# Nanobody design against a Fusobacterium DNA-binding protein

Target sequence (possibly one domain of the protein): MDNKNKRSGRKTGKITVGMNHEEYIFYKLSRLSKVDKKLARAMVRDLGVWTSPKKAAAYLTKYVSTIYEKINSKEIFAKKVGNKYLILTESLVLLLEGIDN

Starting nanobody: EVQLVESGGGLVQPGGSLRLSCAASGFTFDYGLMSWVRQAPGKGLEWVSYIYTGANYKNYADSVKGRFTISRDNSKNTLYLQMNSLRAEDTASYYCARFEGGDSGDLVWGQGTLVTVSS

Co-folded model of the target and the binder:
Amino acid sequence: MDNKNKRSGRKTGKITVGMNHEEYIFYKLSRLSKVDKKLARAMVRDLGVWTSPKKAAAYLTKYVSTIYEKINSKEIFAKKVGNKYLILTESLVLLLEGIDN
Amino acid sequence: EVQLVESGGGLVQPGGSLRLSCAASGFTFDYGLMSWVRQAPGKGLEWVSYIYTGANYKNYADSVKGRFTISRDNSKNTLYLQMNSLRAEDTASYYCARFEGGDSGDLVWGQGTLVTVSS
Repeated sequence: MDNKNKRSGRKTGKITVGMNHEEYIFYKLSRLSKVDKKLARAMVRDLGVWTSPKKAAAYLTKYVSTIYEKINSKEIFAKKVGNKYLILTESLVLLLEGIDN
Repeated sequence: EVQLVESGGGLVQPGGSLRLSCAASGFTFDYGLMSWVRQAPGKGLEWVSYIYTGANYKNYADSVKGRFTISRDNSKNTLYLQMNSLRAEDTASYYCARFEGGDSGDLVWGQGTLVTVSS
């Protein structure tokens, strides 16, 4: 049902775009559970909005090489700035599946 | 239900500017991914820009970088696309869009607003 007096409605469908892995990560972050959202916010409070592979590794108690693997496999979001990576901190929550079990 | 209503399109000369608006309802606007996509006459849909609200992170297609700016106003549940230095190739119907659904997600968009860039 449309909202009354609206001129356009809702459509659904798939769109072909050239950024599937970035779009997929942000889609997953948009759909985080309440528990995972709270964890992501805590990570951002502790590490800042953007963090380094070294800091992420230390925070998660993982090897730095593991963090680089996840960047390269597009499981977390990172941008290369100069010769360094900046990781979107909240995307680190995607590495913590099953922690609450 | 997610509802998206685009507005602000019109006829403009090359080099001109327009600001598109997208009124949104039916979801938590200040969280998640929102996008602008466009469809030129006789062509398929082309991604233009997105914003991820958690980090206020934005990105743009190469063809519009430096000319277009995506933004949002959470108090009005409205997404914007500021389009500057418009060119004839920017002529298209513009849609704001949001992913809904499960793992693969379906894109939901409005009816669009037409931008015509012509002398």

The site spans an extended stretch of the target from R7 to M19, a helical face carrying E23, F26, Y27 and R31, and a flank that includes K37, R41, L88 and E90. At the start, binder CDR1 lies near target S30, CDR2 around target F26 and CDR3 against target Y27, while the framework covers target I15 and M19.

All structures and binding effects here come from computed models of the complex, not from measurements. Each variant is compared with the reference, the best design up to that point. Numbering is sequential along each chain, with no antibody scheme, and residues belong to the binder unless marked as the target's.

## G32→E/F99→Y/G101→S

G32→E/F99→Y/G101→S leaves predicted binding about the same, so the starting design remains the reference. There, F99 rests on target Y27, the G101 backbone hydrogen-bonds to that tyrosine, and G32 grazes target S30. The variant has no reliable pose, so its contacts cannot explain the result.

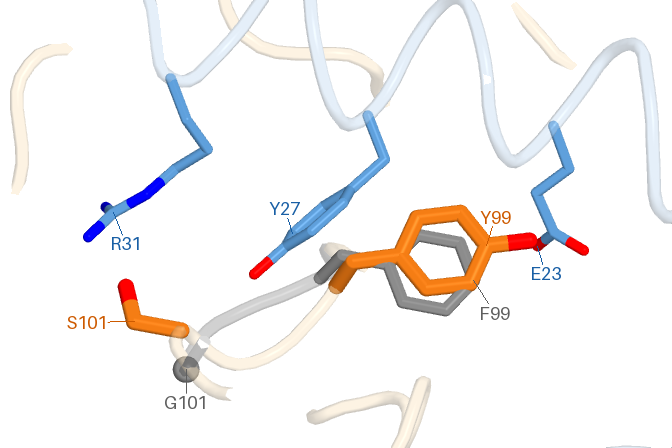
F99→Y and G101→S laid onto the reference pose near target E23, Y27 and R31, with old side chains gray, new ones orange and target residues blue. In every panel, a dashed line is a polar contact in that particular model; some don't hold up in repeat predictions, and the text doesn't count them.

## Y31→W/G32→E/F99→Y

Y31→W/G32→E/F99→Y is predicted to strengthen binding and becomes the reference. Y31 contacts target L29, S30 and K37; in a shifted pose, W31 spreads across target L32, K37, A40, R41 and E90. Y99 adds target M19, E32 still only grazes target S30, and D30 gains a salt bridge to target R41.

The broad indole plausibly suits the long aliphatic stems of lysine and arginine. Its share is uncertain, since the previous variant also differs at position 101.

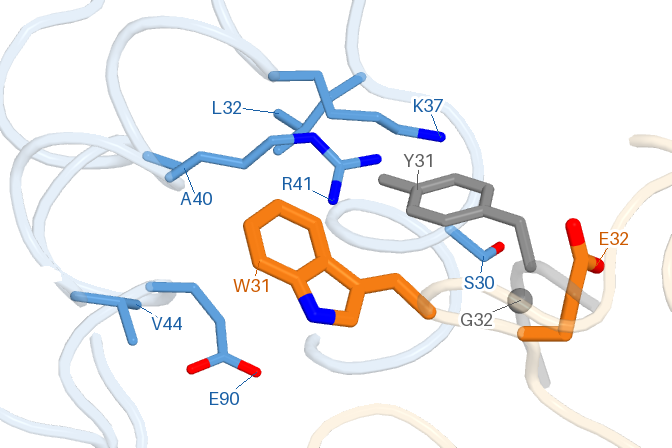
Y31→W and G32→E with target S30, L32, K37, A40, R41 and E90.

## A55→L/G105→L

For A55→L/G105→L, the predicted effect is negative. L55 extends the alanine's contact with target L88 to target F26 and W50, and L105 reaches target Y27. However, Y50 loses its hydrogen bond to target E22 and Y52 leaves target L88. Added bulk may crowd the neighboring CDR2 residues.

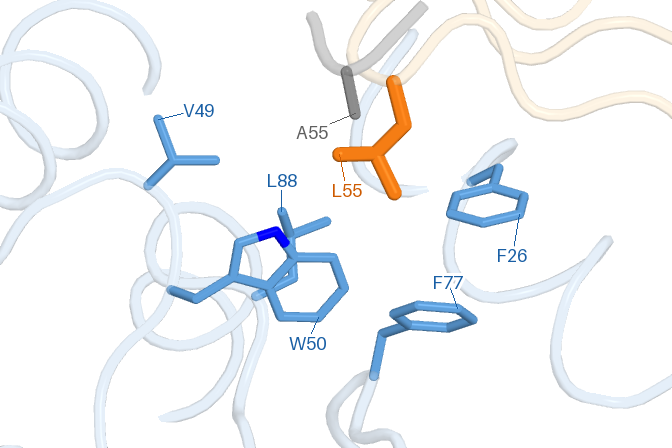
A55→L beside target F26, V49, W50, F77 and L88.

## L33→N/N59→L

L33→N/N59→L is predicted to weaken binding greatly. In the reference, L33 sits among target E23, F26 and Y27, while N59 hardly reaches target E22. The variant cannot be placed with confidence, but a polar amide is probably a poor substitute for leucine against two aromatic rings.

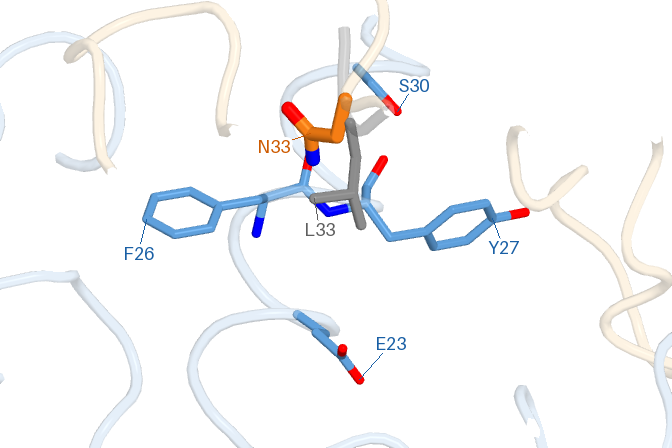
L33→N laid onto the reference pose near target E23, F26, Y27 and S30.

## F29→L/G54→S

With F29→L/G54→S, the predicted effect is strongly positive, and both edits carry forward. G54 only brushes target E90, whereas serine, with its short hydroxyl side chain, hydrogen-bonds to it. Position 29 makes no steady target contact either way, so any contribution is presumably indirect.

Nearby, W31 gains a hydrogen bond to the target L29 backbone, E32 pairs with target R31 and Y52 settles against target E90. The D30 salt bridge is among the losses.

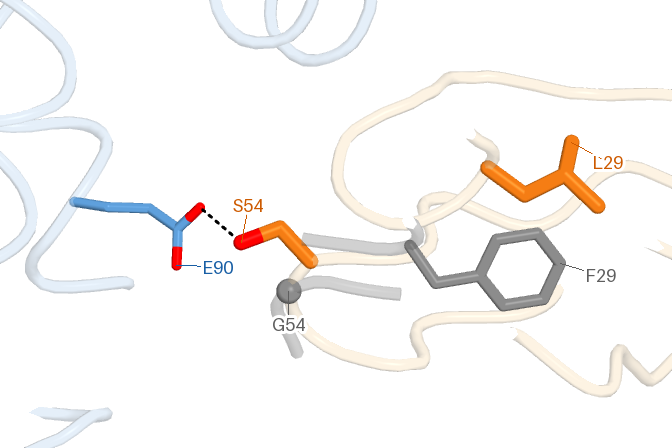
G54→S and F29→L, shown with target E90.

## S54→G/E100→P/S104→G

S54→G/E100→P/S104→G has a strongly negative predicted effect. P100 rests on target Y27 and position 104 stays peripheral, but G54 gives up the hydrogen bond to target E90. The pose shifts, also breaking W31's hydrogen bond and the salt bridge from D106 to target K14. The proline contact apparently cannot offset these losses.

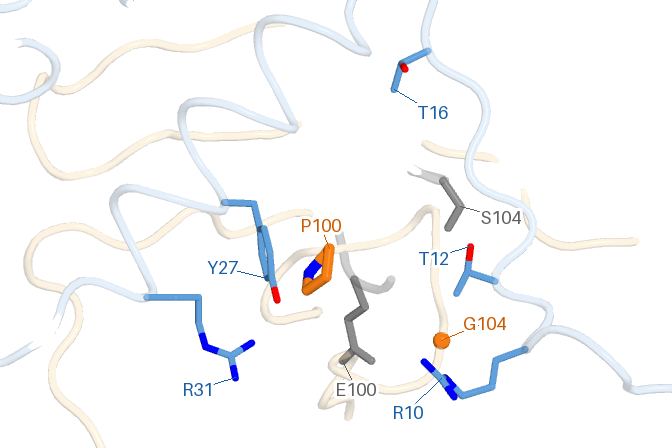
E100→P and S104→G with target R10, T12, T16, Y27 and R31.

## L33→A/Y50→F

L33→A/Y50→F is predicted to weaken binding substantially. Alanine scarcely reaches the target F26 and Y27 rings that leucine covers. F50 keeps its packing on target E23 and F26 but lacks the hydroxyl to bond with target E22. Contacts gained along the extended stretch in the shifted pose seem not to replace this grip on the helix.

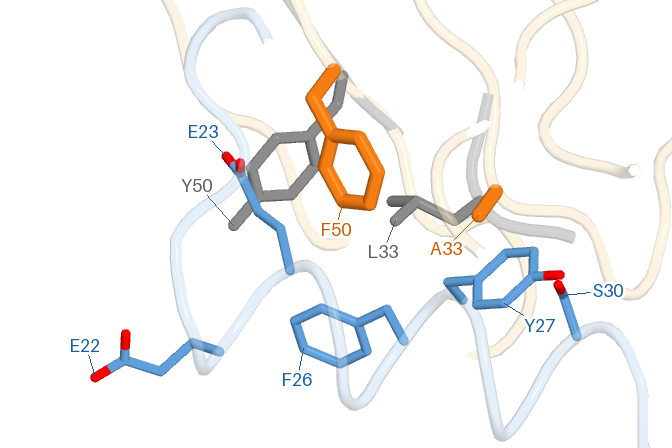
L33→A and Y50→F against target E22, E23, F26, Y27 and S30.

## A55→G/S104→T/G105→Y

The predicted effect of A55→G/S104→T/G105→Y is strongly negative. G55 loses the alanine's contact with target L88, and T104 remains marginal. Y105 lies on target M19 but forfeits the glycine's backbone hydrogen bond with target V17. The pose moves and both W31 and Y50 lose hydrogen bonds, so the cost may be spread across the interface.

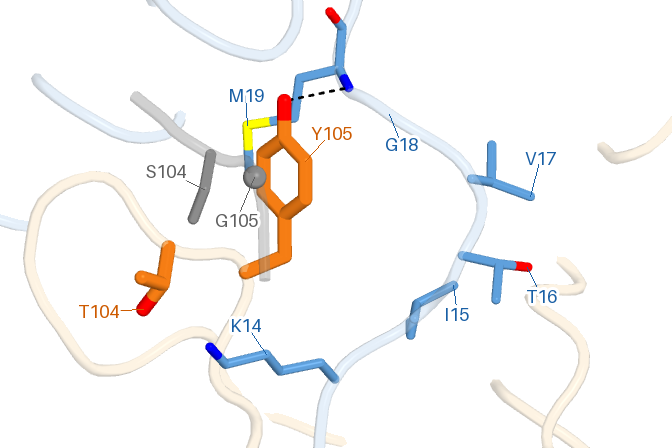
G105→Y and S104→T along target K14 to M19.

## Y52→E/R98→Y/Y99→I

Y52→E/R98→Y/Y99→I is predicted to weaken binding sharply, and no dependable pose emerges. Replacing R98 removes a like charge near target R31, but two well-connected tyrosines go too. Y52 contacts target F26, L29, L88 and E90, and Y99 contacts target M19, E23, Y27 and R31. Glutamate at 52 may also repel target E90.

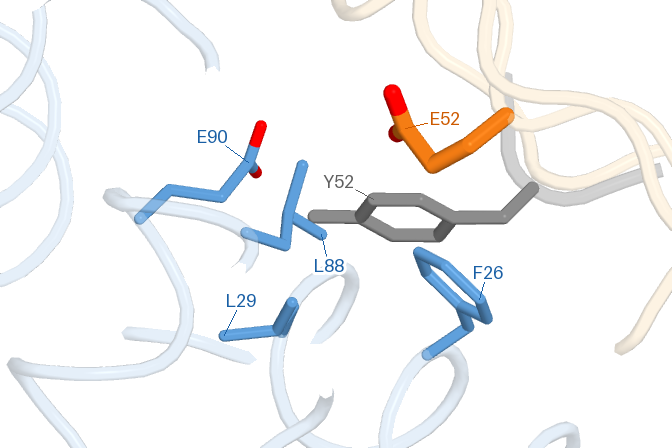
Y52→E with target F26, L29, L88 and E90.

## S54→G/Y57→F/E100→L

For S54→G/Y57→F/E100→L, the predicted effect is large and negative. F57 preserves the packing on target F26 and F77, and the L100 backbone gains a bond to target Y27. Position 54 again loses its bond to target E90, while W31 and Y50 lose theirs as the pose shifts. These polar losses are a likely cause.

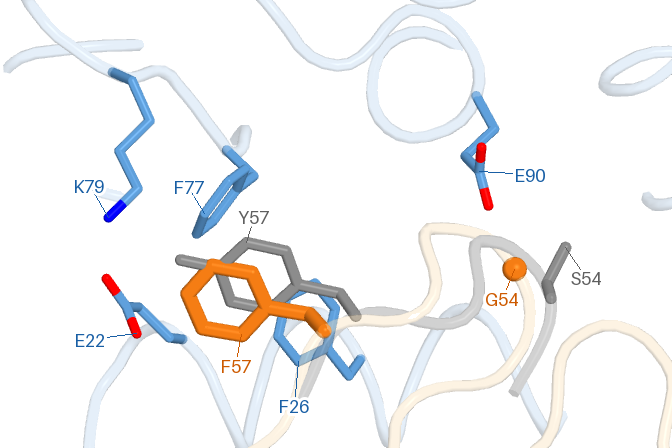
Y57→F and S54→G near target E22, F26, F77, K79 and E90.

## Y52→H/G102→K

Y52→H/G102→K is predicted to weaken binding greatly. Histidine keeps the contact with target F26 and the bond to target E90, but no longer covers target L29 or L88. K102 loses the glycine's backbone bond to target Y27. A hydrogen bond alone may be insufficient at 52, although either edit could be responsible.

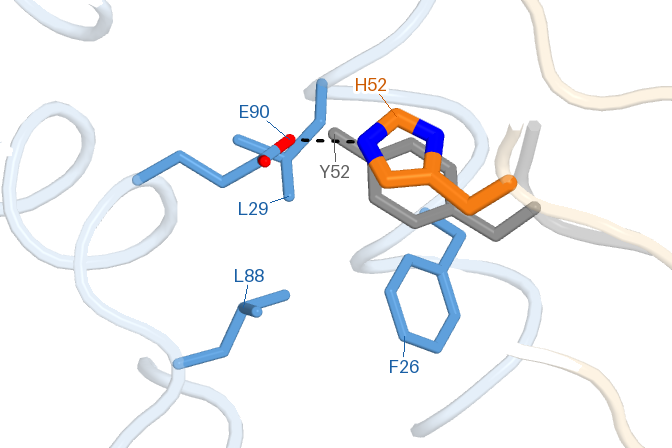
Y52→H among target F26, L29, L88 and E90.

## L29→F/W31→Y/Y99→F

L29→F/W31→Y/Y99→F restores three starting residues, with a strongly negative predicted effect. It removes the indole from target K37, A40 and R41, along with the hydroxyl through which Y99 can bond to target E23. The resulting pose is too uncertain to show which loss matters.

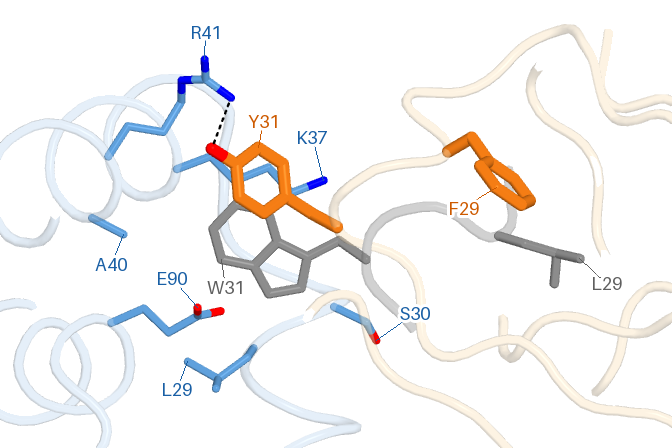
W31→Y and L29→F with target L29, S30, K37, A40, R41 and E90.

## L33→F/Y52→R

L33→F/Y52→R is predicted to weaken binding by a wide margin. R52 forms a salt bridge with target E90 but abandons target L29 and L88, and F33 loses the leucine's contact with target Y27. In the shifted pose, W31's hydrogen bond and E32's salt bridge disappear. Matching charge does not appear to compensate for poorer shape.

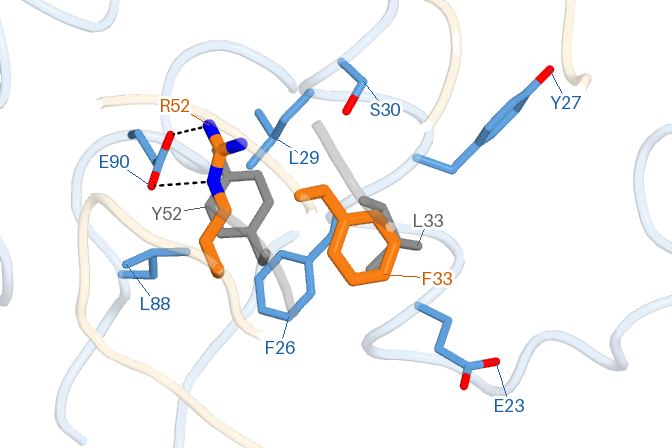
Y52→R and L33→F near target E23, F26, Y27, L29, L88 and E90.

## L33→V/Y50→W/Y57→I

The predicted effect of L33→V/Y50→W/Y57→I is positive, making this variant the reference. Binder W50 retains target E23 and F26, adds target V17 and M19, and bonds to the target G18 backbone instead of target E22. V33 keeps target F26 and Y27, while I57 lies against target F26 and W50, leaving target F77.

The pose shifts, bringing framework V37 and W47 onto target I15 and V17 and restoring the D30 salt bridge, though Y99 loses its bond to target E23. Valine may leave room for the indole while still reaching rings that alanine nearly misses.

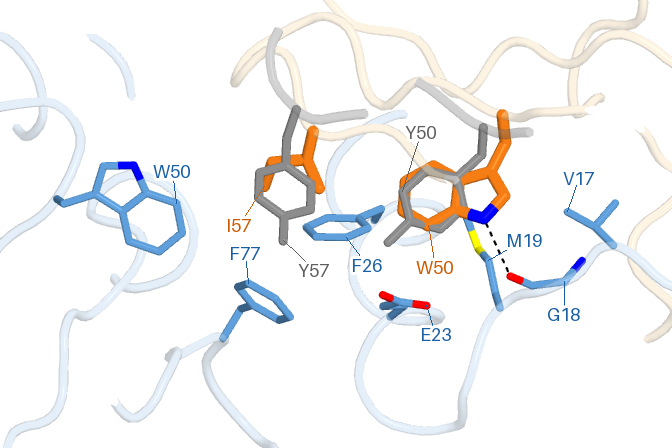
Y50→W and Y57→I with target V17, G18, M19, E23, F26, W50 and F77.

## E32→G/V33→L

E32→G/V33→L is predicted to weaken binding severely. Glycine removes the salt bridge to target R31, and L33 holds target M19 but loses target F26 and Y27. As the pose shifts, binder W50 parts from target V17 and G18. Leucine fits beside Y50 but may crowd a tryptophan, an effect that cannot be separated here from the lost charge.

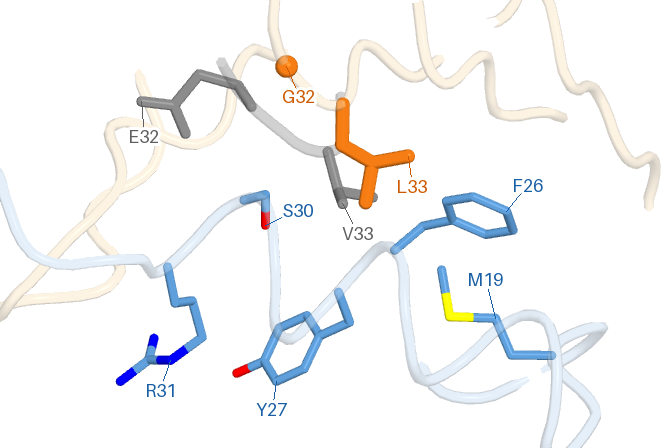
V33→L and E32→G beside target M19, F26, Y27, S30 and R31.

## W50→Y/S54→G/Y99→F

With W50→Y/S54→G/Y99→F, the predicted effect is strongly negative. Y50 recovers the bond to target E22 but releases target V17, G18 and M19, and G54 loses the bond to target E90. F99 keeps its Y27 packing and R31 backbone bond on the target despite a shift in pose, which suggests that the CDR2 edits cost more.

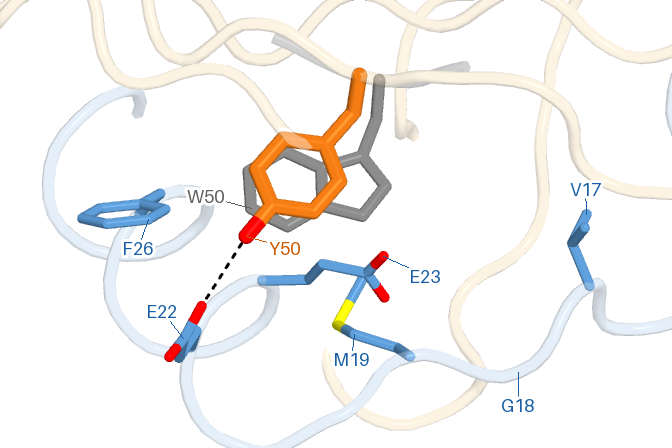
W50→Y with target V17, G18, M19, E22, E23 and F26.

## G105→L/L107→F

G105→L/L107→F is predicted to strengthen binding, and both edits are kept. Where G105 merely skims target G13, L105 pairs its backbone with that of target I15 and leans on target Y27. F107 preserves the leucine's backbone bond with target G13 and contact with target I15, and adds target Y27.

Together they seem to bridge the extended stretch and the helix. The earlier negative result with G105→L may reflect its partner A55→L or the different surroundings.

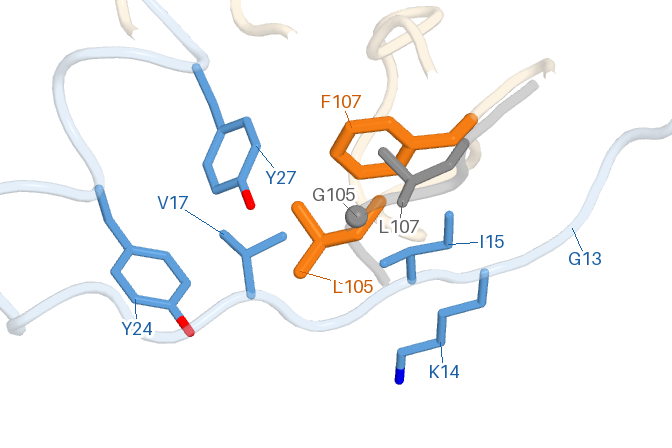
L107→F and G105→L among target G13, K14, I15, V17, Y24 and Y27.

## The resulting design

The best design carries F29→L/Y31→W/G32→E/L33→V/Y50→W/G54→S/Y57→I/F99→Y/G105→L/L107→F. Its modelled interface is confident, and its predicted binding is far stronger than at the start.

Final sequence: EVQLVESGGGLVQPGGSLRLSCAASGFTLDWEVMSWVRQAPGKGLEWVSWIYTSANIKNYADSVKGRFTISRDNSKNTLYLQMNSLRAEDTASYYCARYEGGDSLDFVWGQGTLVTVSS

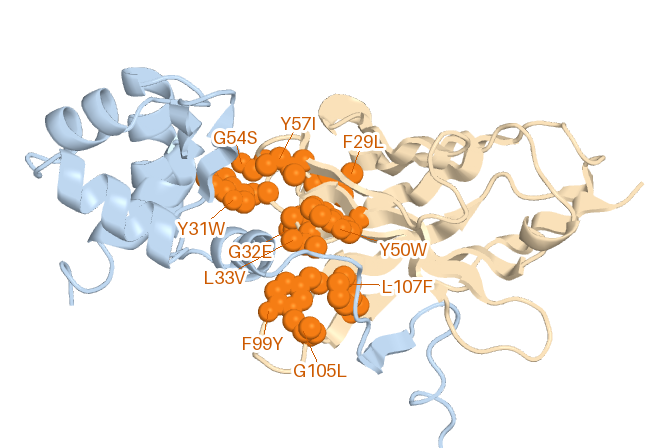
The whole final complex, with the target pale blue, the binder pale orange and side chains that differ from the start as orange spheres.

## What this target wants

The predictions favor hydrophobic cover for target F26 and Y27: compact V33 beside large W50, with Y52, I57, Y99, L105 and F107 around them. Along the target's extended stretch, they favor backbone pairing from binder positions 105, 107 and 109, with nonpolar side chains over target I15.

At the edges, the models favor a broad aromatic at 31 against target K37 and R41, and acids at 30 and 32 facing target R41 and R31. Target E90 is best served by the hydroxyls of Y52 and S54, with small A55 on target L88 nearby.

Predicted binding falls in variants that replace Y52, return 54 to glycine, resize A55, or put a polar, tiny or aromatic residue at 33. Because every variant combines edits, these preferences are inferences, and neighbors such as 33 and 50 are best chosen together.